Student: How can a helical binder grip a site made mostly of loops, where charged and polar side chains lie beside a few greasy ones? The target is an Arm DNA-binding domain-containing protein from Bacteroidota, and the design is an 85-residue minibinder.

Target sequence: MKTQNCTFGVIFYLKKQKTTAQGTAPIYARVTVNGKRTEISVKRSVAVLGWDAKKGLAKGSREETAELNRFLARFKAKIIDAYQELVLSGNTVDGAVIRERVTGSAQSGRTLGSLELQLKSGDFLCC

Starting binder: NNSRYSLRPLIIYFNVIRNAFLNGQISREEFRDYIEEYFEDFREYLQEEQQEQQDEQEQQEVEEALRALRALFRENEEILAAAAQ

Tutor: It has to repay the cost of displacing water from those polar groups, through close fit or complementary chemistry. The structures and binding outcomes we discuss are all computed, not measured.

Student: The binder's Leu10, in helix 1, rests against the target's Lys16 and Gln17. Does changing leucine 10 to methionine leave the target more firmly bound?

Tutor: Yes, the predicted hold is firmer. Met10 touches the same residues, so its flexible chain may simply fit them better. This change carries forward.

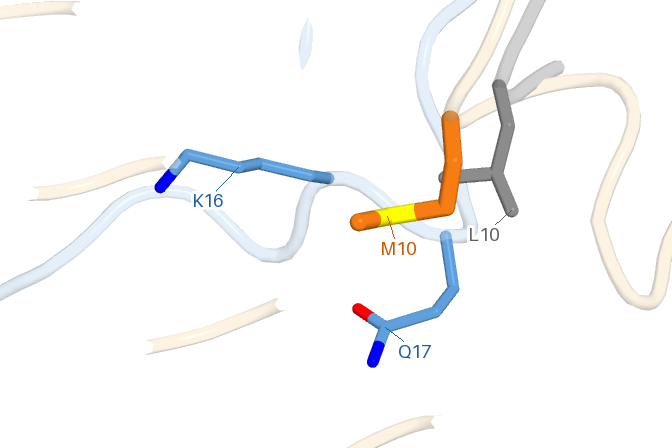
Leucine 10 to methionine near target Lys16 and Gln17, with the old side chain gray, the new one orange and target residues blue. These views use one predicted model apiece and draw its polar contacts as dashes; only those that persist from model to model count as bonds in the text.

Student: In binder helix 2, Glu37 forms a salt bridge with target Lys16 and touches target Ala53, while Glu44 pairs with target Arg30 and Arg37. What does changing glutamate 37 to valine and glutamate 44 to leucine do?

Tutor: It weakens predicted binding. Neither replacement keeps a steady contact. Losing the charge pairs probably explains it, though their contributions cannot be separated.

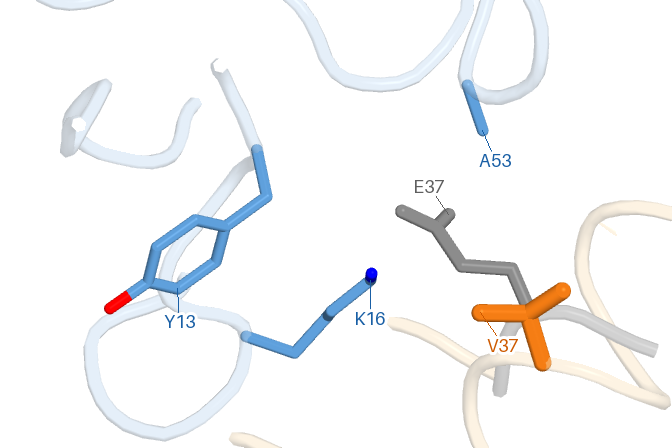
Glutamate 37 to valine, with target Tyr13, Lys16 and Ala53.

Student: Binder Pro9 lies against target Gln17, Lys18 and Thr19, Ile12 against target Thr19 and Thr20, and Glu30 pairs with target Lys59. How do proline 9 to tryptophan, isoleucine 12 to asparagine and glutamate 30 to phenylalanine affect recognition?

Tutor: Predicted recognition suffers greatly, and no reliable bound arrangement emerges. Added bulk, lost nonpolar packing and a missing salt bridge are all possible causes.

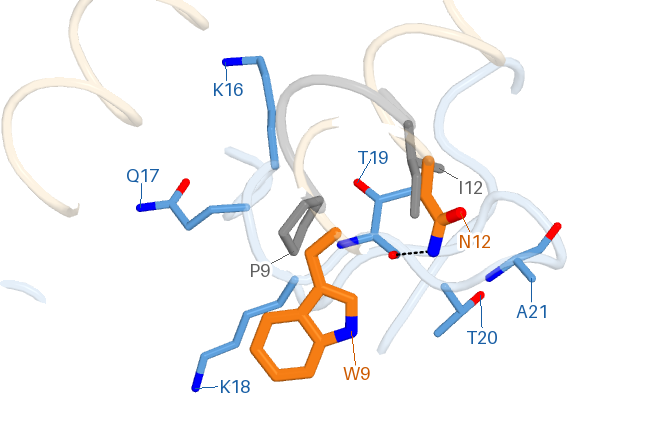
Proline 9 to tryptophan and isoleucine 12 to asparagine, beside target Lys16 through Ala21.

Student: Binder Ala20 touches target Leu49, and binder Asp41 pairs with target Lys16. Would alanine 20 to aspartate with aspartate 41 to asparagine hurt how the binder sticks?

Tutor: Yes, it is predicted to hurt badly, leaving the binder's placement uncertain. One change puts charge beside a greasy residue and the other neutralises a lysine's partner, so either could be responsible.

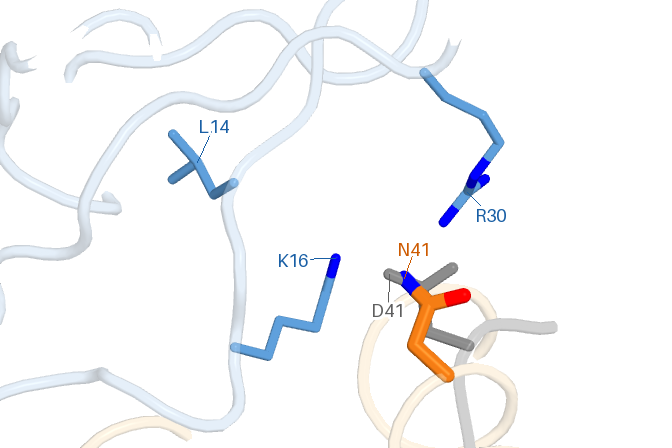
Aspartate 41 to asparagine, overlaid on the earlier design's pose, with target Leu14, Lys16 and Arg30.

Student: Binder Tyr38 leans on target Lys16, and Glu44 pairs with those target arginines. Is tyrosine 38 to glutamine with glutamate 44 to glutamine an improvement?

Tutor: No, a large predicted regression. Gln38 only grazes target Lys16, and Gln44 has no steady partner. Binder Val16 also leaves target Val48 and Leu49 for Gly23, suggesting that changes in helix 2 can unsettle helix 1.

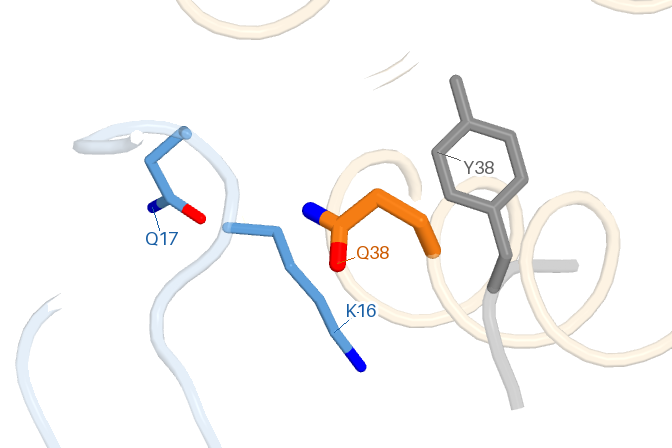
Tyrosine 38 to glutamine, with target Lys16 and Gln17.

Student: Binder Met10 contacts target Lys16 and Gln17, Tyr13 spans target Lys16, Thr19 and Val48, and Tyr45 brushes target Gln17. Is binding enhanced by methionine 10 to glutamine, tyrosine 13 to aspartate and tyrosine 45 to asparagine?

Tutor: No, it is expected to be sharply diminished, with no convincing complex. Losing the ring that spans two target loops is a plausible cause, but this trial does not isolate it.

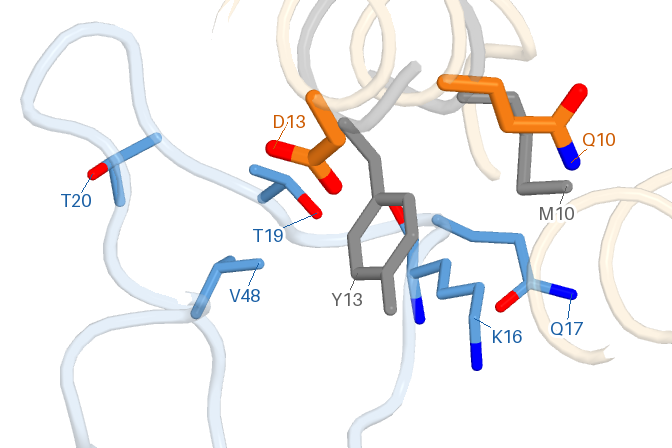
Tyrosine 13 to aspartate and methionine 10 to glutamine, overlaid on the earlier pose, with target Lys16, Gln17, Thr19, Thr20 and Val48.

Student: Binder Asp41 both presses against and pairs with target Lys16, while Tyr45 skims target Gln17. Do aspartate 41 to glutamate and tyrosine 45 to glutamate give a firmer hold than the best design so far?

Tutor: No, the modelled hold is less firm. Glu41 keeps the salt bridge but loses the packing. Glu45 hydrogen-bonds to target Gln17 and binder Glu48 pairs with target Arg37, yet binder Val16 again leaves target Val48 and Leu49. The added polar contacts apparently cannot make up for lost fit.

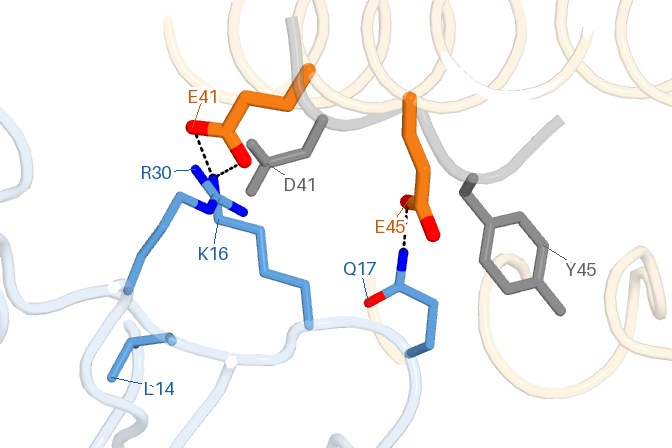
Aspartate 41 to glutamate and tyrosine 45 to glutamate, with target Leu14, Lys16, Gln17 and Arg30.

Student: Binder Pro9 meets target Gln17 through Thr19, Val16 meets target Val48 and Leu49, and Asp33 meets target Lys54. What do proline 9 to serine, valine 16 to serine and aspartate 33 to leucine do?

Tutor: They greatly weaken predicted binding, and the binder has no dependable placement. Serine may cover the greasy pair poorly, and leucine cannot complement a lysine's charge, but the cause is unresolved.

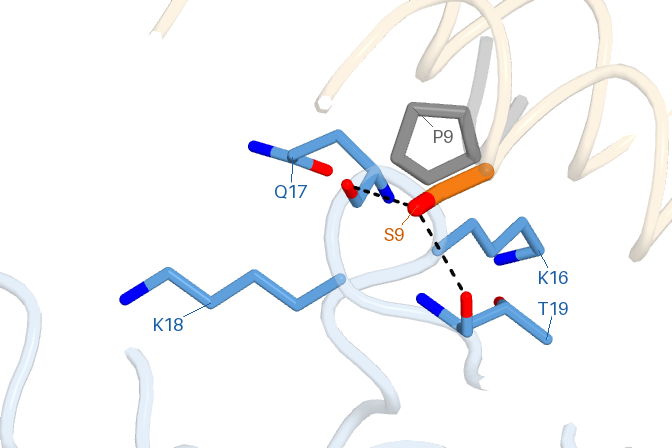
Proline 9 to serine, with target Lys16, Gln17, Lys18 and Thr19.

Student: Binder Pro9 and Ile12 together cover target Gln17 through Thr20, while Asp55, in a binder loop, has no steady target contact. How do proline 9 to glycine, isoleucine 12 to histidine and aspartate 55 to serine affect recognition?

Tutor: Predicted recognition improves, and all three carry forward. Gly9 scarcely touches the target, but His12 covers target Thr19, Thr20 and Ala21. Binder Asp33 gains a salt bridge to target Lys54, although binder Glu30 loses its own and Tyr34 loses hydrogen bonds to the target backbone. A ring may suit this loop, or removing proline may relax the helix.

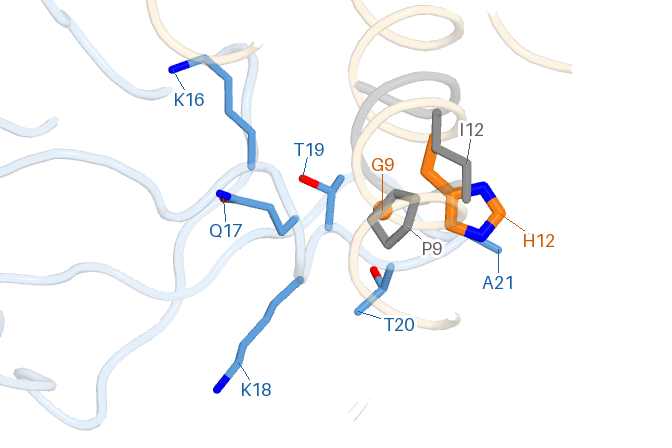
Isoleucine 12 to histidine and proline 9 to glycine, beside target Lys16 through Ala21.

Student: Gln53, in a binder loop, and Asn76, in helix 3, have no steady target contacts. Is binding enhanced by glutamine 53 to alanine with asparagine 76 to alanine?

Tutor: Yes, in the prediction, and both are kept. Neither alanine engages the target. Binder Phe42 takes over from Met10 against target Lys16 and Gln17, but the contacts do not clearly explain the gain.

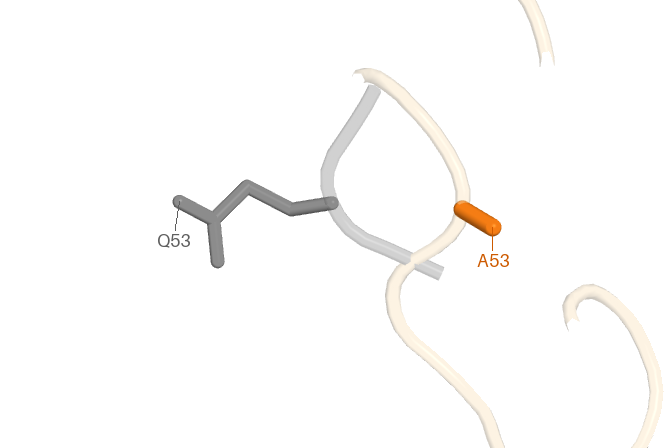
Glutamine 53 to alanine, with the old binder overlaid on the new pose and no target residue near enough to draw.

Student: Binder Ala20 still sits against target Leu49. Would alanine 20 to aspartate alone hurt?

Tutor: Yes, it is predicted to hurt severely, with no trustworthy bound arrangement. Burying a charge against leucine is probably too costly. This change could account for the earlier paired loss, so the effect of Asn41 in the binder remains unknown.

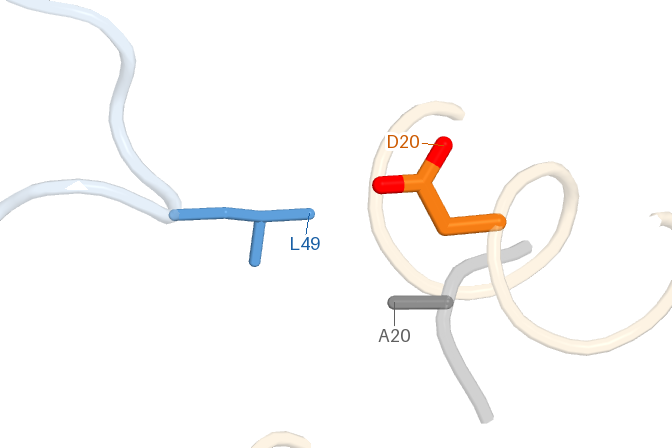
Alanine 20 to aspartate, beside target Leu49.

Student: Binder His12 covers target Thr19 through Ala21, and Gln25, in a binder loop, grazes target Leu49. Is histidine 12 to tyrosine with glutamine 25 to arginine an improvement?

Tutor: Yes, a predicted improvement, and both carry forward. Each keeps its predecessor's contacts. Binder Ser6 and Met10 return to target Gln17 as binder Phe42 and Tyr45 withdraw. Nothing here shows which change supplies the gain.

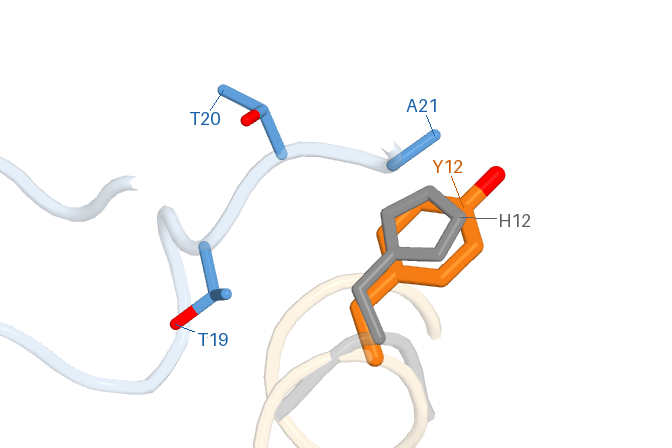
Histidine 12 to tyrosine, with target Thr19, Thr20 and Ala21.

Student: Binder Val16 nestles against target Val48 and Leu49. Does valine 16 to threonine hold the target more firmly than the best design so far?

Tutor: No, about as firmly in the prediction, so valine stays. Thr16 keeps both contacts, probably because it shares valine's branched shape, and binder Tyr34 now touches target Leu49.

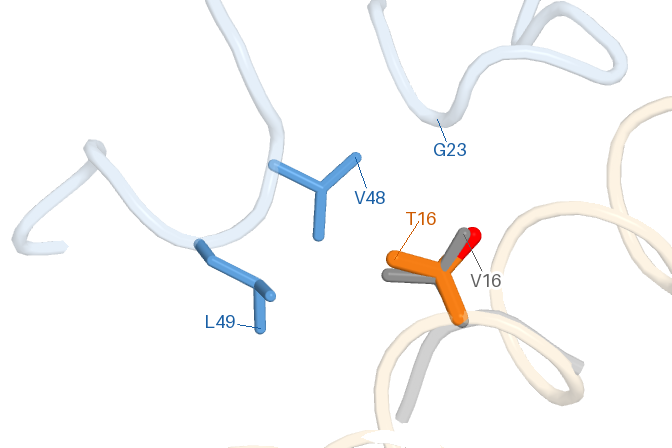
Valine 16 to threonine, with target Gly23, Val48 and Leu49.

Student: Binder Tyr12 lies along target Thr19 through Ala21, with Val16 on that same greasy pair. What does combining tyrosine 12 to histidine with valine 16 to threonine do?

Tutor: Nothing notable; computed binding holds steady, and neither is adopted. Both keep their contacts, and Thr16 adds target Gly23. Either ring seems adequate at position 12, which cautions against crediting tyrosine alone for the earlier gain.

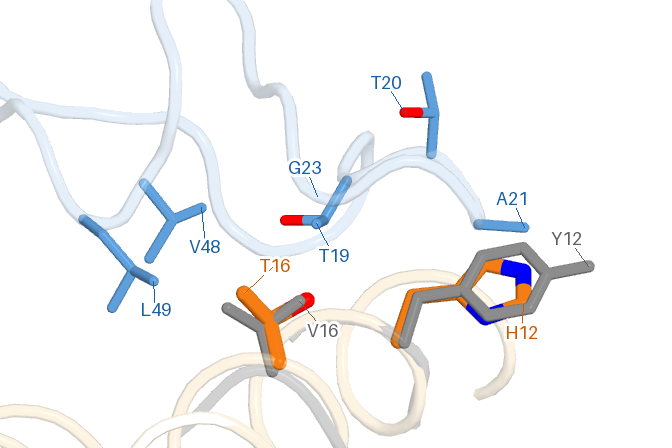
Tyrosine 12 to histidine and valine 16 to threonine, with target Thr19 through Ala21, Gly23, Val48 and Leu49.

Student: Starting from those same Tyr12 and Val16 contacts, how do tyrosine 12 to methionine and valine 16 to tyrosine affect recognition?

Tutor: Predicted recognition suffers. Both positions retain their partners and Tyr16 adds target Gly23, but binder Glu37 loses its packing against target Lys16. Bulk at 16 may displace the binder, or position 12 may miss its ring.

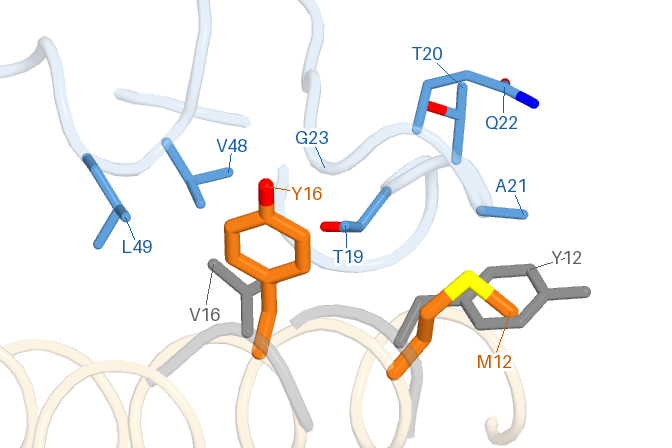
Valine 16 to tyrosine and tyrosine 12 to methionine, with target Thr19 through Gly23, Val48 and Leu49.

Student: Binder Ser6 touches target Gln17, and Tyr12 covers target Thr19 through Ala21. Is binding enhanced by serine 6 to glycine with tyrosine 12 to histidine?

Tutor: No, it is predicted to be essentially unaltered, so neither is kept. Gly6 hardly reaches target Gln17, while His12 hydrogen-bonds to the backbone of target Thr19 and Ala21. Losses elsewhere, including binder Asp33's salt bridge, may offset those bonds.

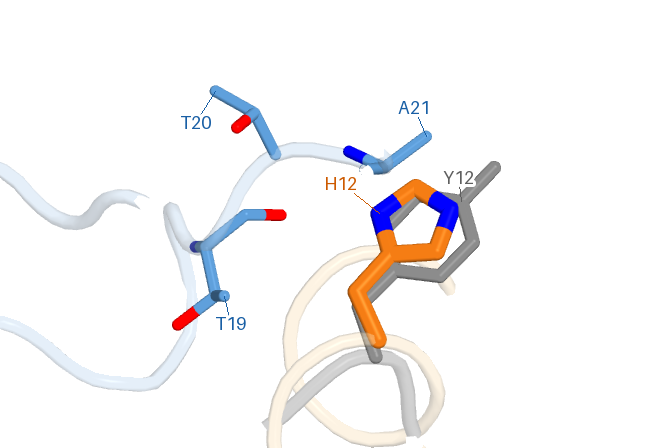
Tyrosine 12 to histidine, with target Thr19, Thr20 and Ala21.

Student: Which design comes out best overall?

Tutor: The one carrying Gly9, Met10, Tyr12, Arg25, Ala53, Ser55 and Ala76. It is predicted to bind far better than the starting design, with a confidently modelled interface.

Its sequence is: NNSRYSLRGMIYYFNVIRNAFLNGRISREEFRDYIEEYFEDFREYLQEEQQEAQSEQEQQEVEEALRALRALFREAEEILAAAAQ

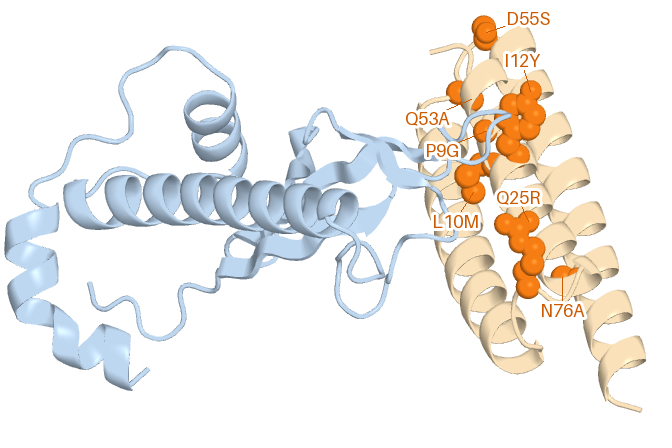
The whole final complex, with the target pale blue, the binder pale orange and side chains that differ from the start as orange spheres.

Student: So what does this target want from a binder?

Tutor: The predictions favor a helix 1 that fits closely across the target's loops. That means flexible Met10 against target Lys16 and Gln17, tyrosine or histidine at 12 along target Thr19 through Ala21, and Tyr13 spanning target Lys16, Thr19 and Val48. Facing target Val48 and Leu49, they favor compact side chains: valine or threonine at 16, and alanine at 20.

On helix 2, they favor acids opposite the target's lysines, with Glu37 and Asp41 at Lys16 and Asp33 at Lys54, alongside a hydrogen bond from Tyr34 to target Lys59.

The clearest thing to avoid is aspartate at binder position 20. Grouped changes also argue, less conclusively, against stripping the acids from helix 2, replacing binder Tyr13 or Tyr38 with smaller polar residues, or putting a large ring at 16.